Client: The target is a lipocalin-like domain-containing protein from Akkermansia: MKFSLFLPALFLLAASCSMQPTPARLSGSWIQPVPGQPGHVQGMQLLPDGRAVSINMHTLLYQGWQLDGSRLILTGKSMGNGNSSLFTATSTIDSLSRNTLILNTDGTREIYTRMTDADGR

The starting nanobody, numbered sequentially along its chain, is: EVQLQASGGGLVQAGGSLRLSCAASRSLSSFDMMGWYRQAPGKQRELVASIFFVNIASYPDSVKGRFAISRDNAENTVYLQMNSLKPEDTAVYYCNTVTFYGDEFWGQGTQVTVSS

Folding the sequences together gives this model.
Amino acid sequence: MKFSLFLPALFLLAASCSMQPTPARLSGSWIQPVPGQPGHVQGMQLLPDGRAVSINMHTLLYQGWQLDGSRLILTGKSMGNGNSSLFTATSTIDSLSRNTLILNTDGTREIYTRMTDADGR
Amino acid sequence: EVQLQASGGGLVQAGGSLRLSCAASRSLSSFDMMGWYRQAPGKQRELVASIFFVNIASYPDSVKGRFAISRDNAENTVYLQMNSLKPEDTAVYYCNTVTFYGDEFWGQGTQVTVSS
């Protein structure tokens, strides 16, 4: 007789790939490739005190962030042609893991990877 | 190089709506930013909407809530939806892009005239 062990369907439902968003879990540097520039990255640094800093972005300068449930609220300044404008943008956090952040902004998903400290032990 | 074609301007009554289009000669994924600017006679050109690669949009207070920028990646086109138009919105409207290398490209203007 052959005995097959089947993983129950509940295992798939219990295997969540996304953490509950918290400020501590979101803090850090989140990067993505720059389109058309191999080896270059851009993104955002989210600081524990609520400040945000752009990484290699010159026309979209983050200043602050806050978390509201599963929504990430970013504030900052956009720059162009001698003018600047303040912005507030709200994204849904579609997925959060230790090293991956997926944001959905008005139906467009952006995938970020956590920048690791090269000196980390 | 990048060529931008702005269209959709015209004459509209106050309180009306108009949608501008800006068709790009290459994929929108090659742009860090696309924007709409306007210039009325005797005034400096001003930014009225921006959309960034990460789909964040930005507006000055003078048009916030009335204007909406959007993009269609399949059509390589950026739109400016203008609602609740006022005579003060009368201007030549220009679209521009900024590449990830910092290069700036401008379209030809399209006239928007809002009558009372």

Consultant: Every structure and change in binding discussed here is computed, and none is measured.

Client: The first step combines Phe53Pro and Tyr101Phe in the binder. Phe53, in CDR2, rests on the target's Pro35, while Tyr101, in CDR3, lies against Gln37 and hydrogen-bonds to the Gly36 backbone. Is binding diminished?

Consultant: Yes, greatly, the prediction says. No reliable pose emerges. Proline may distort CDR2, and phenylalanine lacks tyrosine's hydroxyl, but either mutation could be responsible.

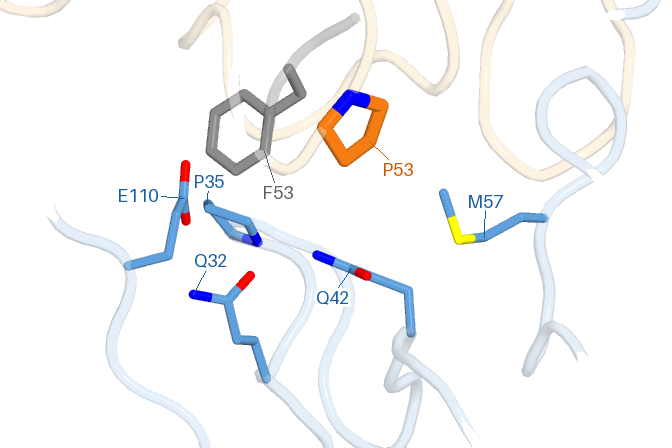
Phe53Pro near the target's Pro35 and Glu110, with the old side chain gray, the new one orange and target residues blue. Only one of the repeated predictions is pictured each time, with dashes for its possible hydrogen bonds; some don't hold up in repeat predictions, and the text doesn't count them.

Client: Asn55, in CDR2, nestles against the target's Thr105 and Thr108, hydrogen-bonding to the backbone of the first and also to the second. Is Asn55Leu harmful or helpful?

Consultant: Very harmful, apparently, with no dependable model of the complex. A bulkier, greasy side chain may fit poorly into this polar spot.

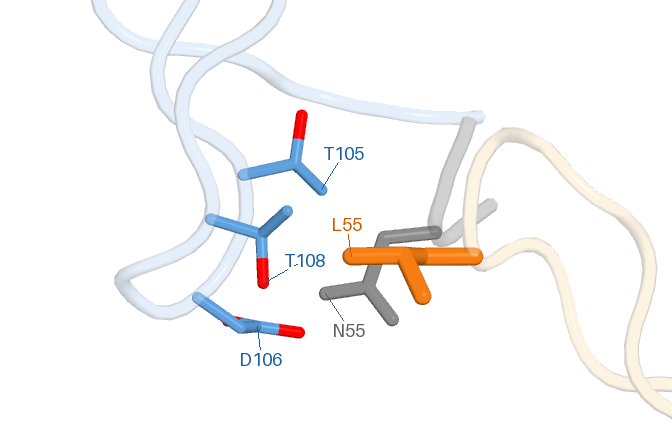
Asn55Leu beside the target's Thr105, Asp106 and Thr108.

Client: Tyr101Arg replaces the binder's ring at the target's Gly36 and Gln37. Is it an upgrade or a downgrade?

Consultant: A steep predicted downgrade, and the binder's placement becomes uncertain. A flexible, charged chain probably cannot reproduce the flat ring's fit against that loop.

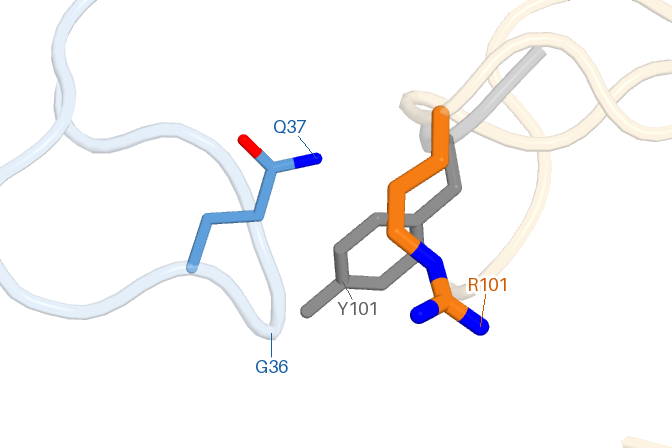
Tyr101Arg, laid onto the earlier pose, by the target's Gly36 and Gln37.

Client: Asn55Ile changes the binder's contact with Thr105 and Thr108, and Tyr59Ser shrinks a CDR2 residue that grazes the target's Ser85. Is this variant worth pursuing?

Consultant: No, it is expected to bind far worse, and has no trustworthy pose. Isoleucine may share leucine's problem, though Tyr59Ser could contribute.

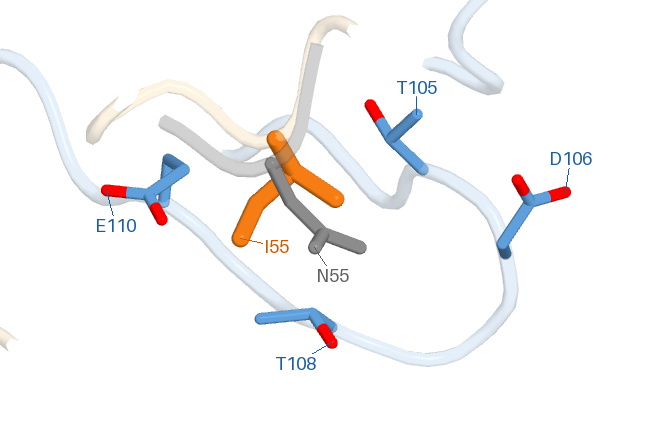
Asn55Ile near the target's Thr105 and Thr108.

Client: The binder's Phe52, in CDR2, sits on the target's Thr59, Leu60 and Ser78. Will Phe52His, with Asn55Gly at the threonine pair, let it engage more strongly?

Consultant: No, less strongly, by prediction. One ring becomes smaller and more polar while a hydrogen-bonding side chain disappears, but without a convincing pose neither can be blamed.

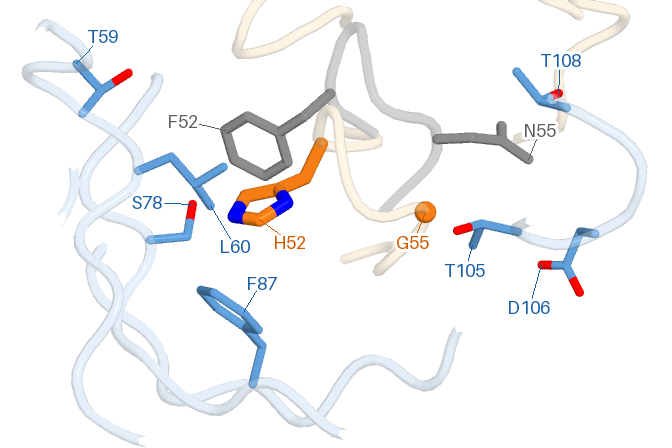
Phe52His and Asn55Gly with the target's Thr59, Leu60, Ser78, Thr105 and Thr108.

Client: Phe52Gly removes that ring from Thr59, Leu60 and Ser78 altogether. Is binding diminished?

Consultant: Yes, predicted binding falls sharply, and the model settles on no clear arrangement. Glycine presumably leaves a hollow where the ring covered the target.

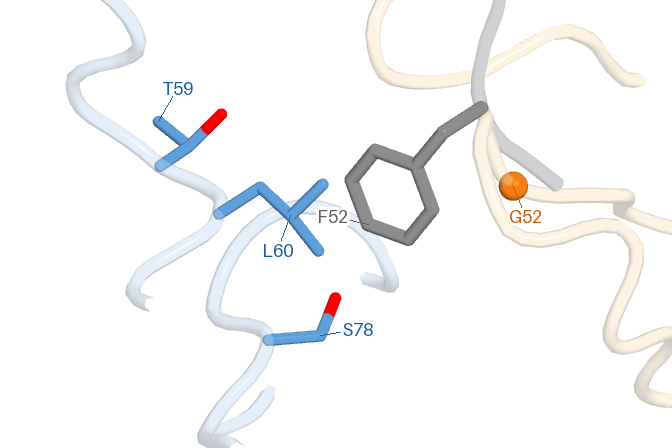
Phe52Gly opposite the target's Thr59, Leu60 and Ser78.

Client: The binder's Ile56, in CDR2, meets the target's hydrophobic Leu60, Phe87 and Ala89. Its Phe100, in CDR3, leans on Val34 and Pro35 and makes a backbone hydrogen bond to Gln37. Is Ile56Phe with Phe100Leu harmful or helpful?

Consultant: Harmful, apparently, and the modelled pose is doubtful. Both positions stay hydrophobic, so shape may matter at one or both.

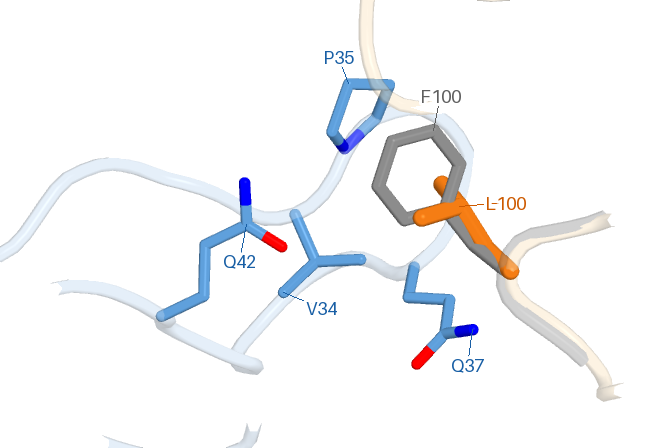
Phe100Leu, laid onto the earlier pose, by the target's Val34, Pro35 and Gln37.

Client: Asp32, in CDR1, hydrogen-bonds to the target's Thr59, which Phe52 also touches. Is Asp32Ser with Phe52Trp an upgrade or a downgrade?

Consultant: A large computed downgrade, with no secure placement. Serine may be too short to reach Thr59, or tryptophan too big for the space.

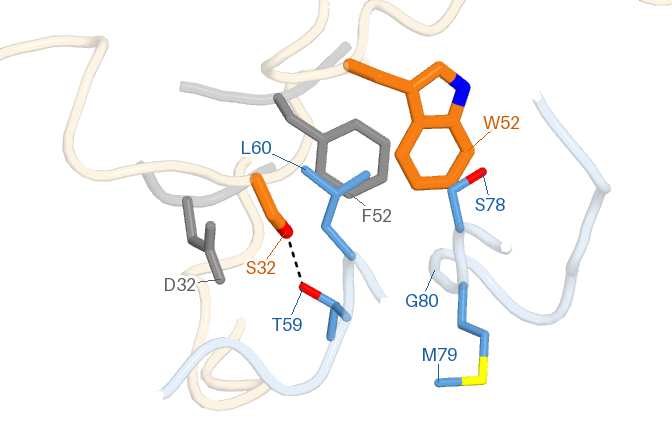
Phe52Trp and Asp32Ser around the target's Thr59, Leu60 and Ser78.

Client: Phe52Trp enlarges the binder's ring over Leu60, and Phe100Leu removes the one against Val34 and Pro35. Is that pairing worth pursuing?

Consultant: No, it is predicted to bind much worse, again without a credible pose. Both mutations have now appeared in two weaker variants, although neither has been isolated.

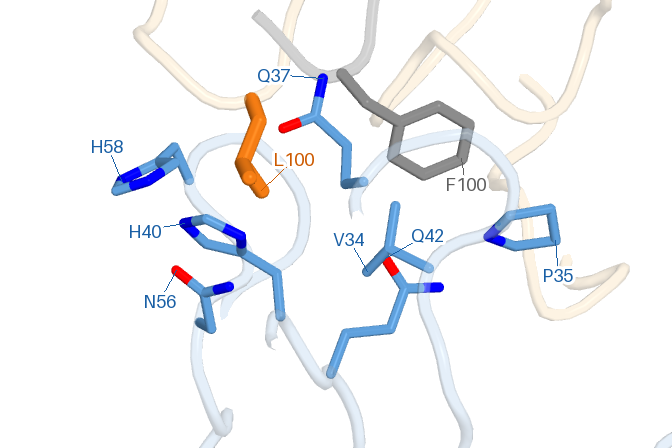
Phe100Leu near the target's Val34, Pro35 and Gln37.

Client: Will Ile56Tyr, at the target's Leu60, Phe87 and Ala89, and Tyr101Trp, at its Gly36 and Gln37, make the binder engage more strongly?

Consultant: No, far less strongly in the prediction, which leaves the complex unresolved. Both side chains grow, so crowding is plausible at either site.

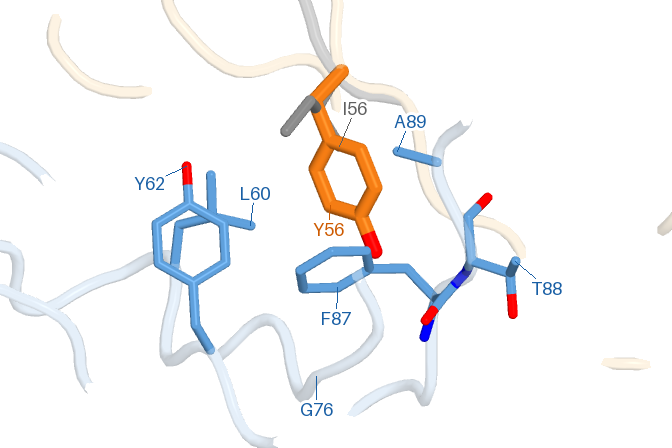
Ile56Tyr, laid onto the earlier pose, among the target's Leu60, Tyr62, Phe87 and Ala89.

Client: Ser58, in CDR2, hydrogen-bonds to the target's Ser78. Is binding diminished in the Ser58Ala variant?

Consultant: No, it is predicted to be enhanced, and this becomes the template. Ala58 brushes the target's Ser78, Ser85 and Phe87, while the binder's Ser50 takes over the hydrogen bond to Ser78. The old hydroxyl seems replaceable, and a methyl may suit Phe87's neighborhood better.

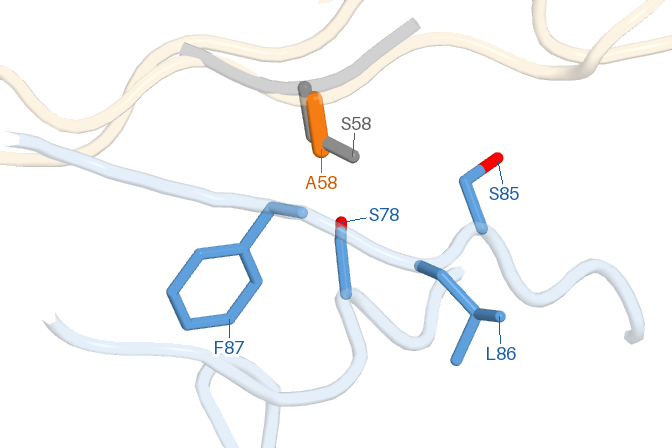
Ser58Ala beside the target's Ser78, Ser85 and Phe87.

Client: On that template, Phe52Leu changes the binder's contact with Thr59, Leu60 and Ser78, and Asn55Asp its contact with Thr105 and Thr108. Harmful or helpful?

Consultant: Very harmful, apparently, with no reliable modelled pose. Leucine loses the flat ring, and aspartate trades a hydrogen-bond donor for a negative charge near the target's Asp106. Either could matter.

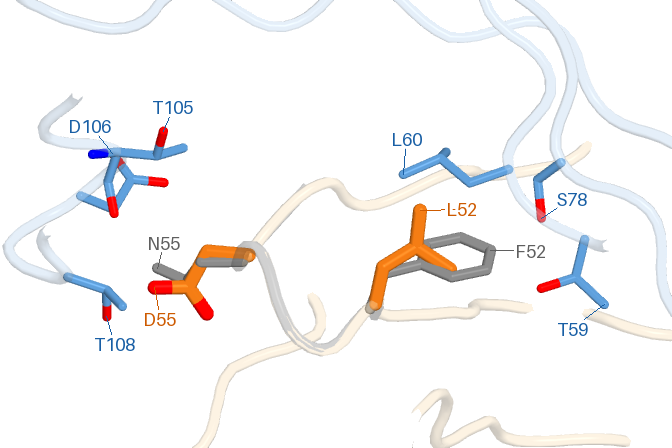
Phe52Leu and Asn55Asp, laid onto the earlier pose, near the target's Leu60, Ser78, Asp106 and Thr108.

Client: Glu104, in CDR3, only skims the target's Asn81. Is Glu104Gln an upgrade or a downgrade?

Consultant: A severe predicted downgrade, leaving the pose in doubt. So faint a contact doesn't explain so large an effect.

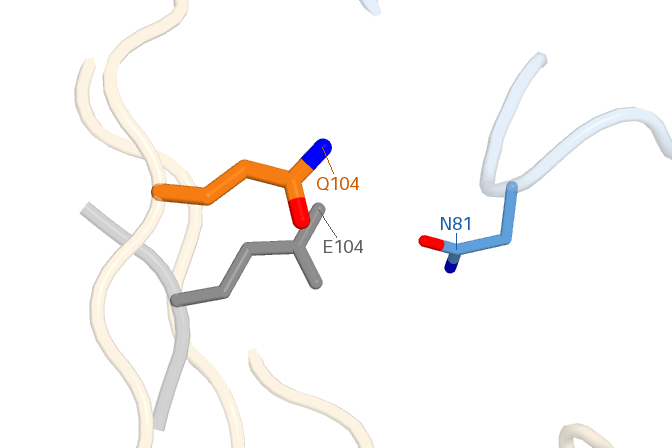
Glu104Gln next to the target's Asn81.

Client: Phe53Tyr adds a hydroxyl to the binder's ring on the target's Pro35. Is it worth pursuing?

Consultant: Not for binding, which is predicted to be about unchanged, so the template stays. Tyr53 still rests on Pro35, suggesting that the ring supplies the contact and the hydroxyl adds little.

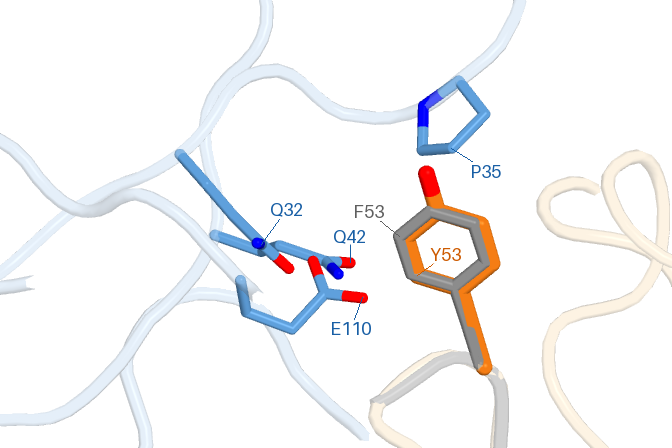
Phe53Tyr by the target's Pro35 and Glu110.

Client: Will Phe100Leu, at the target's Val34 and Pro35, and Glu104Asp, at the edge of its Asn81, let the binder engage more strongly?

Consultant: No, much less strongly, as computed, and no firm pose results. Every variant with Leu100 has lost ground, which hints that the ring matters, but the shorter acid at 104 could also be at fault.

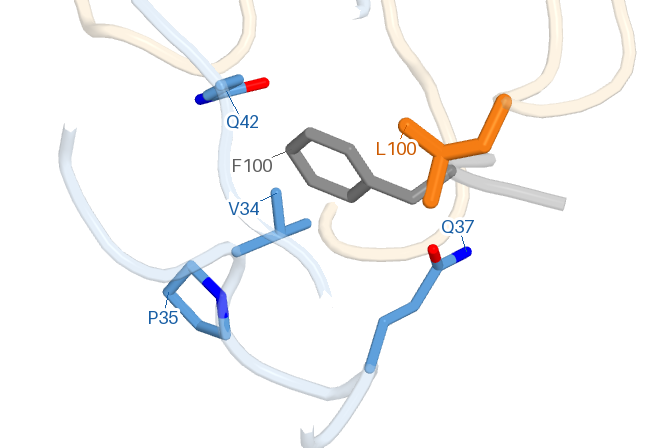
Phe100Leu alongside the target's Val34, Pro35 and Gln37.

Client: In CDR2, Val54 touches the target's Glu110, and Tyr59 lightly meets its Ser85 and Leu86. Is binding diminished with Val54Ile and Tyr59Lys?

Consultant: Yes, heavily, by prediction. Ile54 now lies on Leu60 and Phe87, and Lys59 just reaches Ser85. The binder's Asp32 and Phe100 gain contact with Thr59 and Gln42, but Ile56 loses Leu60, Leu47 loses Asn83, and Ser50 loses its bond to Ser78. CDR2 appears to have shifted into a poorer fit, through either mutation or both.

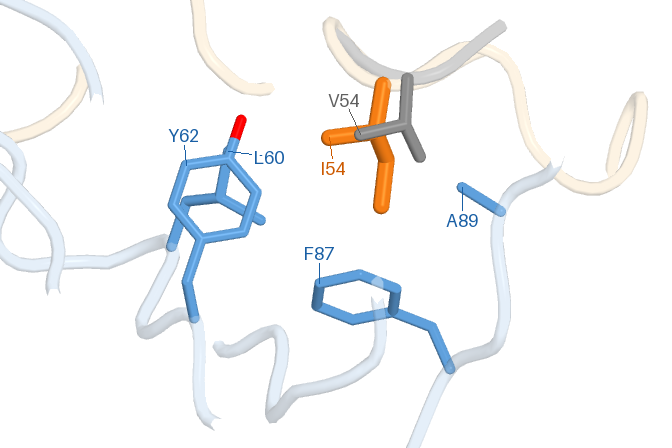
Val54Ile, with the old binder laid onto the new pose, near the target's Leu60, Tyr62 and Phe87.

Client: Asn55Gly removes the binder's side chain at Thr105 and Thr108, and Glu104Ser shortens the one skimming Asn81. Is the pair harmful or helpful?

Consultant: Very helpful, according to the prediction, and both mutations enter the template. Gly55 hardly meets the threonines, but the binder's framework Arg71 now hydrogen-bonds to Thr108, and Ser104 to Asn81. Asp32 settles against Thr59 and Phe53 against Glu110, though Ser50's bond to Ser78 goes.

Small residues may let the surfaces seat better. Asn55's hydrogen bonds are evidently dispensable here, but neither mutation can take sole credit.

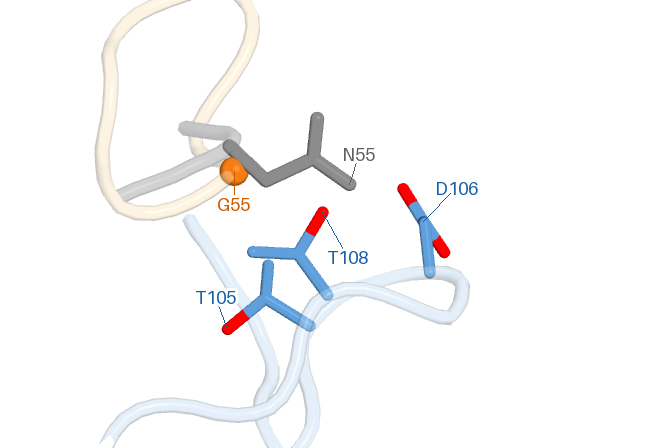
Asn55Gly beside the target's Thr105, Asp106 and Thr108.

Client: Ser29, in CDR1, grazes the target's Pro35, and Phe52 still covers Thr59, Leu60 and Ser78. Is Ser29Arg with Phe52His an upgrade or a downgrade?

Consultant: A predicted upgrade, and the new template. Arg29 forms a salt bridge with the target's Glu110. His52 keeps the ring's packing and adds hydrogen bonds to Thr59 and Ser78. The binder's Met33 gains contact with Thr59, Tyr37 bonds to the Gly80 backbone, and Ser50 regains Ser78.

A polar ring plausibly suits those two hydroxyls. Yet His52 with Gly55 fared worse earlier, so the surrounding residues probably matter, and the gain could come from Arg29.

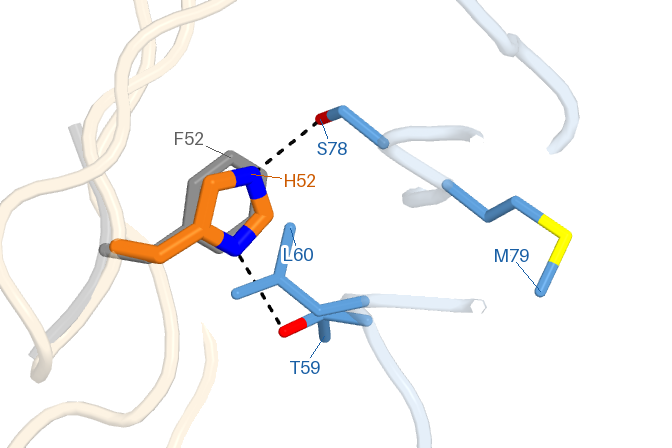
Phe52His with the target's Thr59, Leu60 and Ser78.

Client: Which design is best overall?

Consultant: That last template, with Ser29Arg, Phe52His, Asn55Gly, Ser58Ala and Glu104Ser. It has a confidently modelled interface and is predicted to bind far better than the start: EVQLQASGGGLVQAGGSLRLSCAASRSLRSFDMMGWYRQAPGKQRELVASIHFVGIAAYPDSVKGRFAISRDNAENTVYLQMNSLKPEDTAVYYCNTVTFYGDSFWGQGTQVTVSS

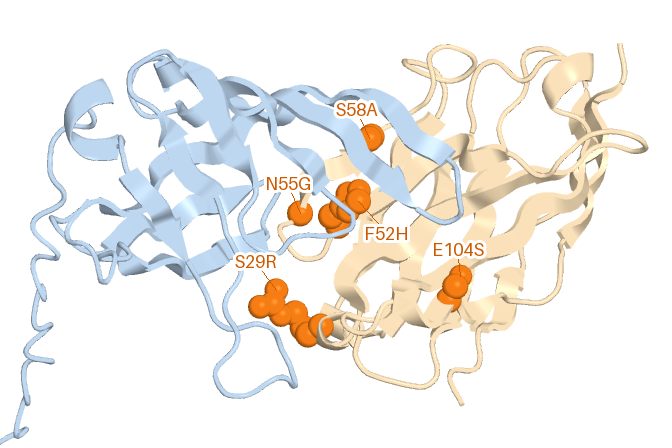
The final complex, with the target pale blue, the binder pale orange and side chains that differ from the start as orange spheres.

Client: What does this target want from a binder?

Consultant: The predictions favor a modest ring at binder position 52, over the target's Thr59, Leu60 and Ser78, with Asp32 and Ser50 supplying hydrogen bonds nearby. They favor keeping Ile56 on the hydrophobic Leu60, Tyr62, Phe87 and Ala89, and aromatics at 53, 100 and 101 along the loop from Val34 to Gln37.

Small residues suit 58 and, together, 55 and 104. In the best model, Arg29 pairs with the target's Glu110, Arg71 bonds to Thr108, and the binder's Tyr37, Asn96, Ser104 and Trp106 surround Asn81.

The predictions argue against Gly52, Leu55, Arg101 and Gln104, each damaging alone. Trp52, Leu100, aromatics at 56 and replacements for Tyr59 also look unpromising, though they appear only alongside other mutations.